# Redesigning a minibinder against a Thalassospira DUF2750 protein

Our target is a DUF2750 domain-containing protein from Thalassospira.

Target sequence: MTNSHQNTTPRDIRYQYFIENVIAWEGVWALYNNGWLICPGEGEQRFCPFFASRDHAMAWNESAQTGYIPTAITLIELTENLLPDLARHQIEPGISPTGDDGPILPGHDPLHHDLIAALKRSIAGSAS

Starting binder: EEEELLAFYRRLISGFRRSRTLRRIFRDAVEEDGEVDEEEIERRIEEYADNPQLAEFYKGLLAQFLFLRRELFGQ

A model of the two together, with the target as the first chain:
């Protein structure tokens, strides 16, 4: 995914927008109700959705009637606790699903790598 | 479960402490005595957030923090 900057698709744009905002706010939005929302994917796959903004999480959740609420999560909580926990339970991080397009599924390690790489670029740019 | 909520709360506080900006906004939460002035935190959010989306994110963290305190400590 990170190596495909030269072949930009709408999904690649959505993913890069997510990465940029996560680093900018140092956090993400997810959906919480006594635990994080876990959605069925294709086949037996399951995913936990993450969003760059509260509005995106609200739009995806359409049915606030389920009791799930957009909930802010720090970047540290995501990278150091939630992503490892999702990996242990074989639940994919599902990035920025929309009503018309499903989540981007980068995998646990690639997502972690992309977040760390983006953070390092942000720090290097700030220090220079 | 209360054990899981407590762990989440502790990690939230750790996250505040490890970010320069969040540590400043949520100073009350990370300091030893633990007294929390919600109105002061809201004021700091308005002071430090440079745009509405960032302010919304910090308010989301405040809401989660207050929720966990209520569930764990009845406050």
């Amino acid at each position: 995914m990170t190596n495909s900057h030269q072949n930009t698709t709408p999904r690649d744009i959505r993913y890069q927008y997510f990465i940029e905002n996560v680093i900018a706010w140092e956090g993400v939005w997810a959906l919480y109700n006594n635990g994080w929302l876990i959605c069925p994917g294709e086949g037996e796959q399951r995913f936990c959705p993450f969003f760059a903004s509260r509005d995106h999480a609200m739009a995806w959740n359409e049915s606030a009637q389920t009791g799930y609420i957009p909930t802010a999560i720090t970047l540290i909580e995501l990278t150091e606790n939630l992503l490892p926990d999702l990996a242990r339970h074989q639940i994919e991080p599902g990035i920025s699903p929309t009503g018309d397009d499903g989540p981007i599924l980068p995998g646990h390690d690639p997502l972690h790598h992309d977040l760390i790489a983006a953070l390092k670029r942000s720090i290097a740019g700030s220090a220079s | 479960e209360e054990e899981e909520l407590l762990a989440f709360y502790r990690r939230l506080i750790s996250g505040f402490r490890r970010s320069r900006t969040l540590r400043r906004i949520f100073r009350d939460a990370v300091e030893e005595d633990g007294e929390v002035d919600e109105e002061e935190i809201e004021r700091r959010i308005e002071e430090y957030a440079d745009n509405p989306q960032l302010a919304e994110f910090y308010k989301g963290l405040l809401a989660q923090f207050l929720f966990l305190r209520r569930e764990l400590f009845g406050q």

Every structure and every effect on binding we discuss is computed, not measured.

## Glu56Ser/Phe57Val/Phe67Ile

We begin in the binder's fourth helix. Glu56 rests on target Trp29 and Arg54, near the like-charged Asp55. Phe57 covers target Trp25, Gly27, Trp29, Ala72 and Ile73, while Phe67 grazes target Tyr32.

With these substitutions, the binder is predicted to hold the target far less firmly, and no reliable pose emerges. Valine may be too small to replace the ring at 57, though we cannot separate the three changes. The starting design remains the running best.

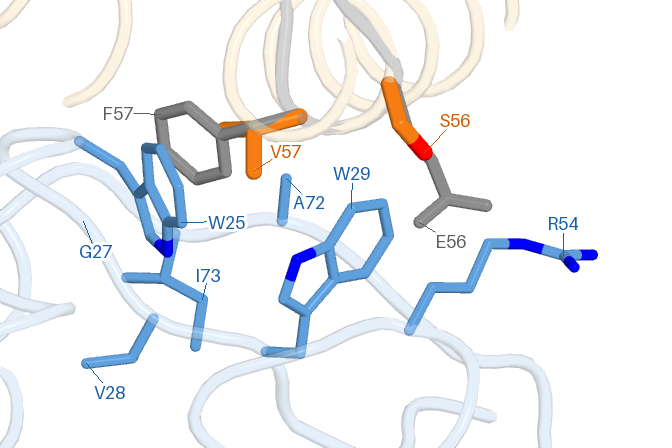
Phe57Val/Glu56Ser overlaid on the earlier pose near target Trp25, Trp29 and Arg54, with old side chains gray, new ones orange and target residues blue. Only one of the repeated predictions is pictured each time, with dashes for its possible hydrogen bonds; the text counts only contacts that most of the models share.

## Leu12Phe/Gly15Ser/Gln64Arg

Leu12 and Gly15, in the binder's first helix, make no lasting contact. Gln64, in the fourth, leans on target Thr71.

The prediction for this trio: a better binder. Phe12 reaches target Glu77, and Ser15 meets target Thr74 and Ile76, hydrogen bonding to the threonine. Arg64 still touches target Thr71, but adds a hydrogen bond to the Ala72 backbone and a salt bridge to Glu77, which binder Arg11 gives up. The new polar contacts plausibly help, and we carry all three substitutions forward.

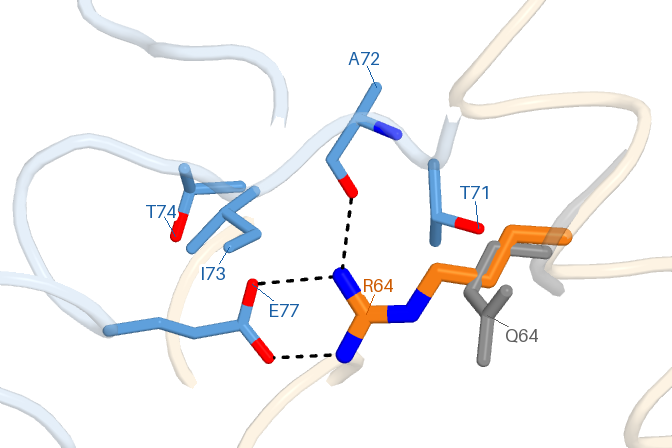
Gln64Arg beside target Thr71, Ala72 and Glu77.

## Arg11Gln/Glu56Val/Arg64Asn

Binder Arg11 now lies against target Asn81, Glu56 against target Trp29 and Arg54, and Arg64 across target Thr71, Ala72 and Glu77.

Carrying these substitutions, the binder forms a predicted interaction far weaker than that of the running best. Its placement is uncertain, but short, neutral asparagine cannot reproduce arginine's salt bridge, which may be part of the cost.

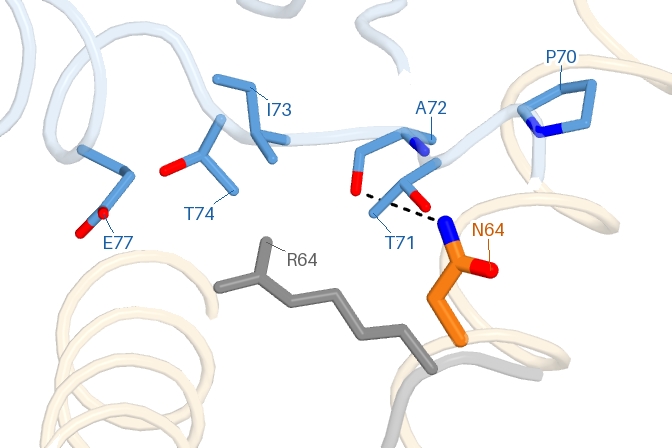
Arg64Asn with target Thr71, Ala72 and Glu77.

## Arg11Tyr/Glu56Asn/Phe57Ile

Let's talk about changing Arg11, beside target Asn81, together with Glu56 and Phe57, which share target Trp29. Phe57 also spans target Trp25 through Gly27, Ala72 and Ile73.

This combination badly hurts predicted binding and leaves no trustworthy pose. Isoleucine, like valine, is hydrophobic but lacks a flat ring, so shape may matter at 57. Both mutants also replace Glu56, however.

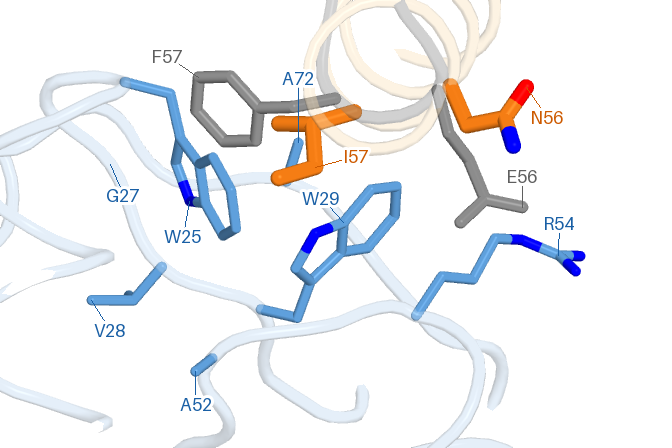
Phe57Ile/Glu56Asn overlaid on the earlier pose near target Trp25, Trp29 and Arg54.

## Phe8Tyr/Ser19Met/Gln53Lys

In the first helix, Phe8 sits against target Tyr32 and Trp36. Ser19, in the following loop, hydrogen bonds to target Glu26, and Gln53, in the fourth helix, touches target Trp25.

Once these substitutions are introduced, we have a far weaker predicted binder. Without a dependable pose, the contacts cannot tell us which change is responsible.

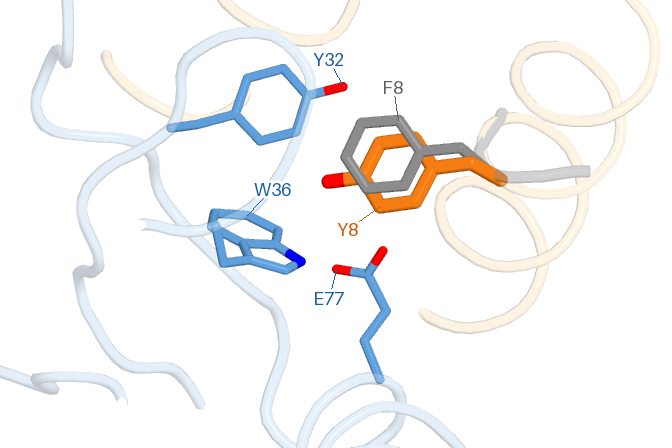
Phe8Tyr overlaid on the earlier pose near target Tyr32, Trp36 and Glu77.

## Leu5Trp/Gln53Ile

Leu5, early in the first helix, only brushes target Tyr32, while Gln53 rests on target Trp25.

With this pair, the modelled binder holds the target much less firmly and finds no clear placement. Gln53 has now been replaced in two poor mutants, so glutamine may suit this spot, although the bulky new tryptophan could also be at fault.

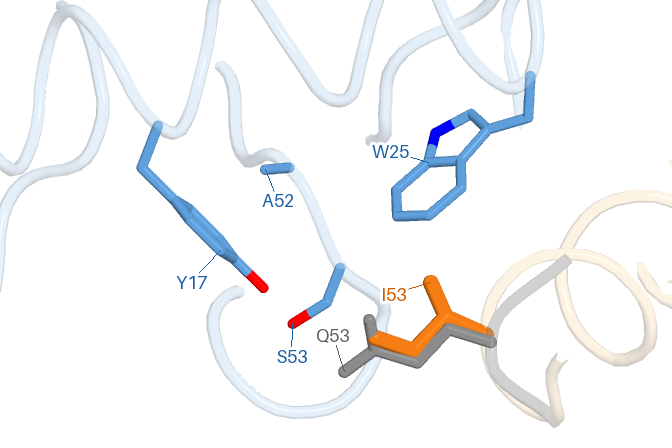
Gln53Ile overlaid on the earlier pose near target Tyr17 and Trp25.

## Arg10Gln/Arg64Gln/Glu71Arg

Binder Arg10 and Glu71 have no regular partner on the target. Arg64, which bonds to target Ala72 and Glu77, returns to its original glutamine.

The computed verdict: a worse binder. Gln64 keeps only target Thr71, Gln10 stays out of contact, and Arg71 grazes target Asn34. Target Glu77 loses binder Phe12, meets Phe8 and pairs with Arg11 again. That exchange apparently fails to compensate, supporting a role for arginine at 64.

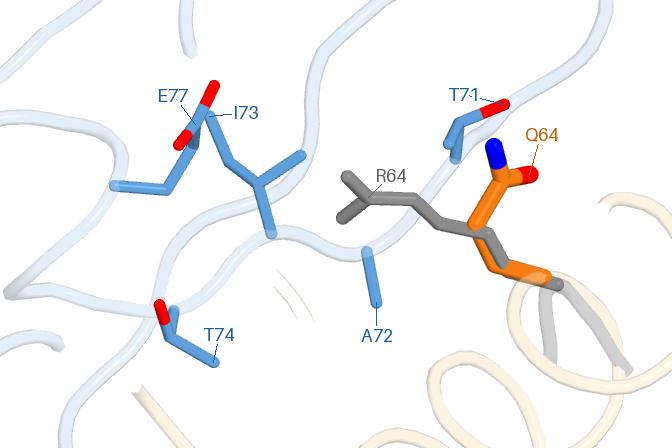
Arg64Gln beside target Thr71, Ala72 and Glu77.

## Phe8Ile/Ser15His/Arg18His

All three sit in the first helix. Phe8 contacts target Tyr32 and Trp36, Ser15 hydrogen bonds to target Thr74, and Arg18 lies on target Ile76 while forming a salt bridge with Glu80.

Carrying these changes, the binder is expected to interact far more weakly than the running best. No convincing pose appears. Histidine might crowd the space serine occupies and, being mostly neutral, replace arginine poorly.

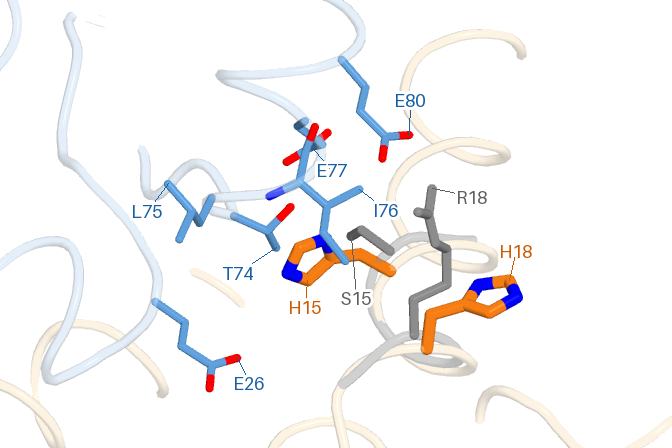
Ser15His/Arg18His overlaid on the earlier pose near target Thr74, Ile76 and Glu80.

## Phe8Tyr/Leu54Lys

Let's talk about Phe8Tyr with a different partner, Leu54Lys. Phe8 touches target Tyr32 and Trp36, and Leu54, in the fourth helix, touches target Trp25.

This pair greatly helps predicted binding. Tyr8 only skims target Trp36, while Lys54 stays on target Trp25. Binder Tyr58 joins it there, and Phe57 gains target Val28. Lysine can lay its carbon chain along a ring while leaving its charge in water, which may help seat the helix, though neither substitution is tested alone. Both enter the running best.

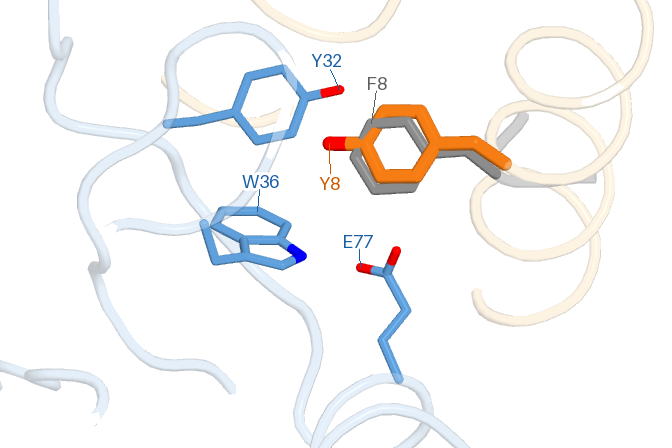
Phe8Tyr beside target Tyr32, Trp36 and Glu77.

## Phe16Val/Ser19Leu/Ala55Thr

Phe16, in the first helix, presses on target Thr74, and Ser19 hydrogen bonds to target Glu26. Ala55, in the fourth helix, has no steady partner.

Once these changes are in, the design becomes a tighter binder in the model. Val16 hardly reaches target Thr74, Thr55 stays clear, and Phe12 leaves target Glu77. But Leu19 spreads over target Glu26, Thr74 and Ile76, and the backbones of binder Thr21 and Leu22 now hydrogen bond to that glutamate. The loop seems to trade a side-chain bond for better packing and a backbone grip. We keep all three substitutions.

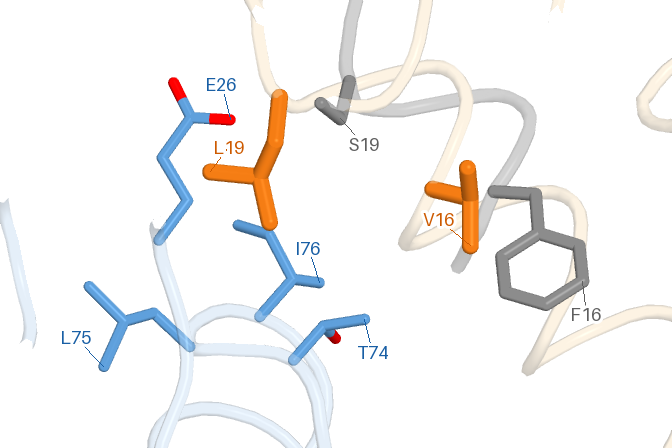
Ser19Leu/Phe16Val beside target Glu26, Thr74 and Ile76.

## Arg20Ala/Val30Ile/Asp33Ala

Arg20 opens the binder's second helix and bonds to target Glu26 through its backbone. Val30, further along, and Asp33, in the next loop, make no lasting contact.

With this set, the binder's predicted hold is far less firm, and its pose is unresolved. The contacts don't explain this, since alanine can offer the same backbone bond.

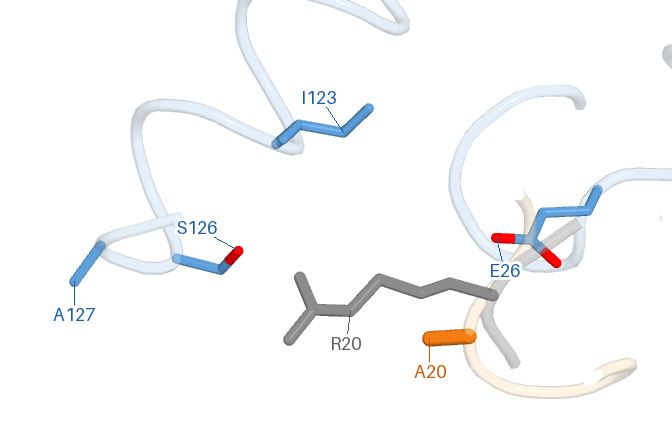
Arg20Ala with target Glu26, Ile123 and Ala127.

## Tyr8Glu/Arg64Tyr

In the running best, Tyr8 just brushes target Glu77. Arg64 forms a salt bridge with that residue and also engages target Thr71 and Ala72.

The prediction here: a far worse binder. Neither new side chain keeps a steady contact, although binder Arg11 pairs with target Glu77 again. Tyrosine lacks the positive charge this site seems to favor, and Glu8 may add repulsion.

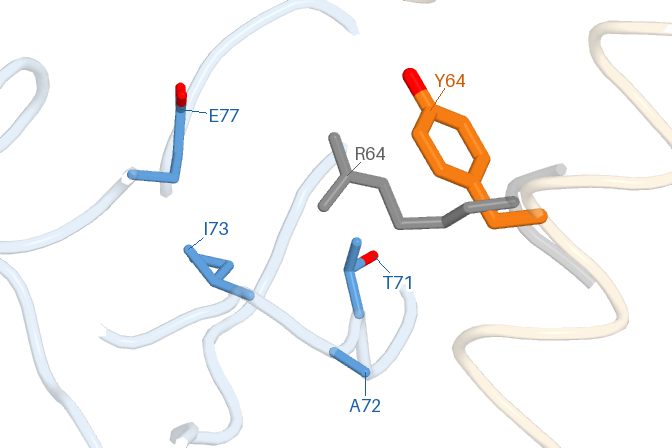
Arg64Tyr with target Thr71, Ala72 and Glu77.

## Leu19Trp/Phe57Trp

Leu19 covers target Glu26, Thr74 and Ile76. Phe57 nestles among target Trp25 through Trp29, Ala72 and Ile73.

Carrying both tryptophans, the binder forms a computed interaction far weaker than that of the running best, with no credible pose. Both sites already look well filled, so either larger ring may simply not fit.

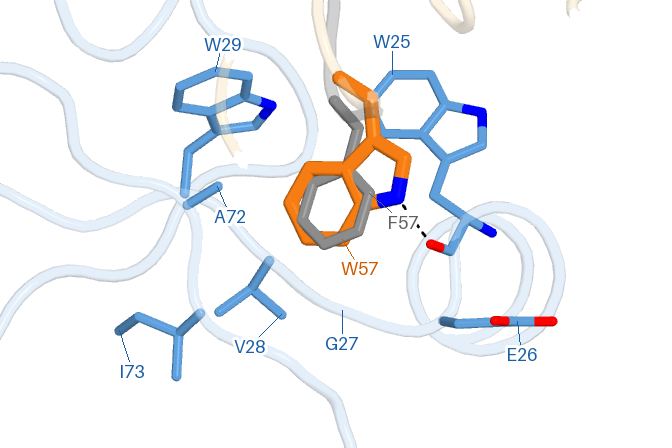
Phe57Trp with target Trp25, Val28, Trp29 and Ile73.

## Leu22Phe/Lys54Arg

Let's talk about Leu22Phe/Lys54Arg. Leu22, in the second helix, touches target Thr74 and Glu26, bonding to the latter through its backbone. Lys54 lies on target Ala24 and Trp25.

The pair sharply hurts modelled binding. Binder Arg54 keeps target Trp25 and hydrogen bonds to the Ala24 backbone, but Phe22 disengages. Thr21 loses its bond to target Glu26 and Leu19 leaves target Ile76, even as Arg20 gains a salt bridge to target Glu26. A loop disturbed by phenylalanine seems the likelier cause.

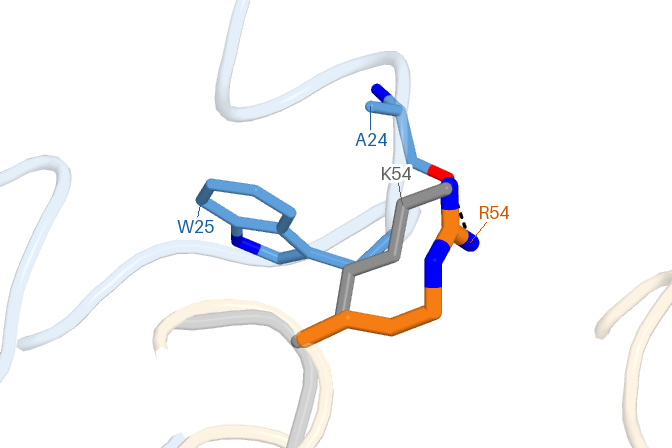
Lys54Arg beside target Ala24 and Trp25.

## Arg18Leu/Lys54Met

This mutant removes two positive charges: Arg18, which meets target Ile76 and Glu80, and Lys54, which meets target Ala24 and Trp25.

Once both are replaced, we expect a much weaker binder. Met54 keeps the same partners, but the pose shifts and Leu18 lands on target Glu26 and Thr74. Ser15 loses that threonine, Leu19 loses that glutamate, and Arg11 takes over target Glu80. Arg18's salt bridge may therefore help keep the first helix in register.

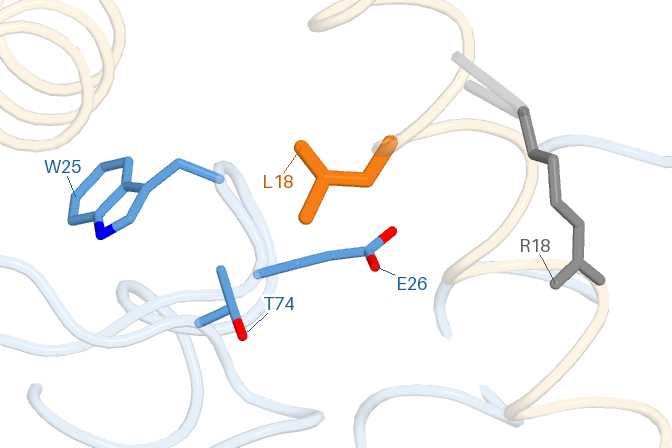
Arg18Leu near target Trp25, Glu26 and Thr74, with the old binder overlaid on the new pose.

## Arg11Lys/Arg20Ala

Arg11 only grazes target Asn81, and Arg20 offers its backbone to target Glu26.

With these two substitutions, the binder is predicted to hold the target about as firmly, and the running best stays unchanged. Lys11 and Ala20 lightly touch those same respective partners. The Arg20 side chain thus looks dispensable, suggesting that the earlier Arg20Ala mutant suffered from Val30Ile, Asp33Ala or the combination, perhaps through the binder's own fold.

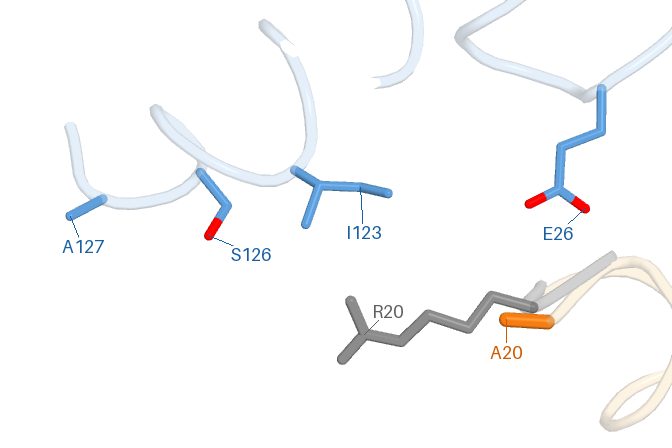
Arg20Ala near target Glu26, Ile123 and Ser126.

## Val16Phe/Leu19Met/Thr21Ser

Val16 skims target Thr74, Leu19 covers target Glu26, Thr74 and Ile76, and Thr21 bonds to that glutamate through its backbone.

Carrying this trio, the binder has a predicted interaction far weaker than that of the running best. Met19 retains leucine's partners, but Phe16 and Ser21 make no steady contact, and Leu22 and Phe57 both lose target Glu26. Packing at 19 is apparently not enough without the neighboring backbone bonds.

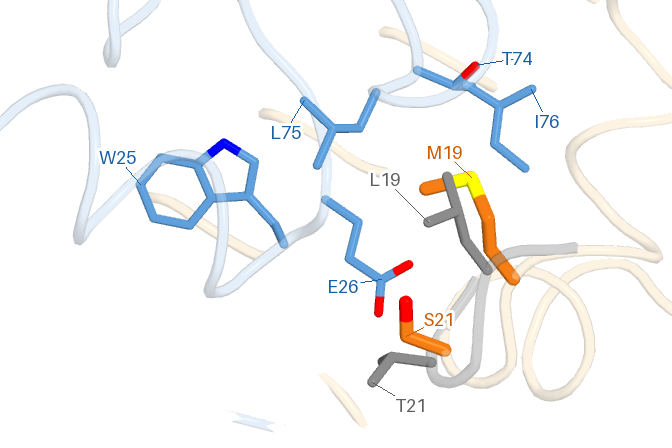
Leu19Met/Thr21Ser near target Glu26, Thr74 and Ile76.

## What this target wants from a binder

Our best design combines Leu12Phe/Gly15Ser/Gln64Arg, Phe8Tyr/Leu54Lys and Phe16Val/Ser19Leu/Ala55Thr. It is predicted to bind far better than the starting design, through a confidently modelled interface.

Final binder: EEEELLAYYRRFISSVRRLRTLRRIFRDAVEEDGEVDEEEIERRIEEYADNPQKTEFYKGLLARFLFLRRELFGQ

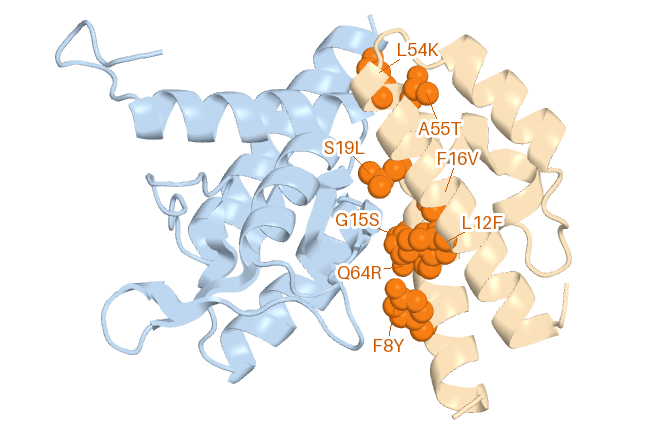
The final complex, with the target pale blue, the binder pale orange and side chains that differ from the start as orange spheres.

On the binder's fourth helix, the predictions favor phenylalanine at 57, among target Trp25 through Trp29, and leucine at 61, against target Ala72 and Thr74. Gln53, Lys54 and Tyr58 gather around target Trp25. Position 64 does best with arginine, long enough to reach the target's Ala72 backbone and charged to pair with its Glu77.

Around the first helix and loop, they favor a small hydrogen-bonding serine at 15 for target Thr74, arginine at 18 for target Glu80, and compact valine at 16. Leucines at 19 and 22 supply packing, while the backbone of binder residues 20 to 22 cradles target Glu26.

Because the substitutions come in groups, these individual preferences remain inferences. Still, the predictions argue against shrinking or enlarging Phe57, replacing Gln53, removing the charge at 18 or 64, and putting bulky rings at 19 or 22.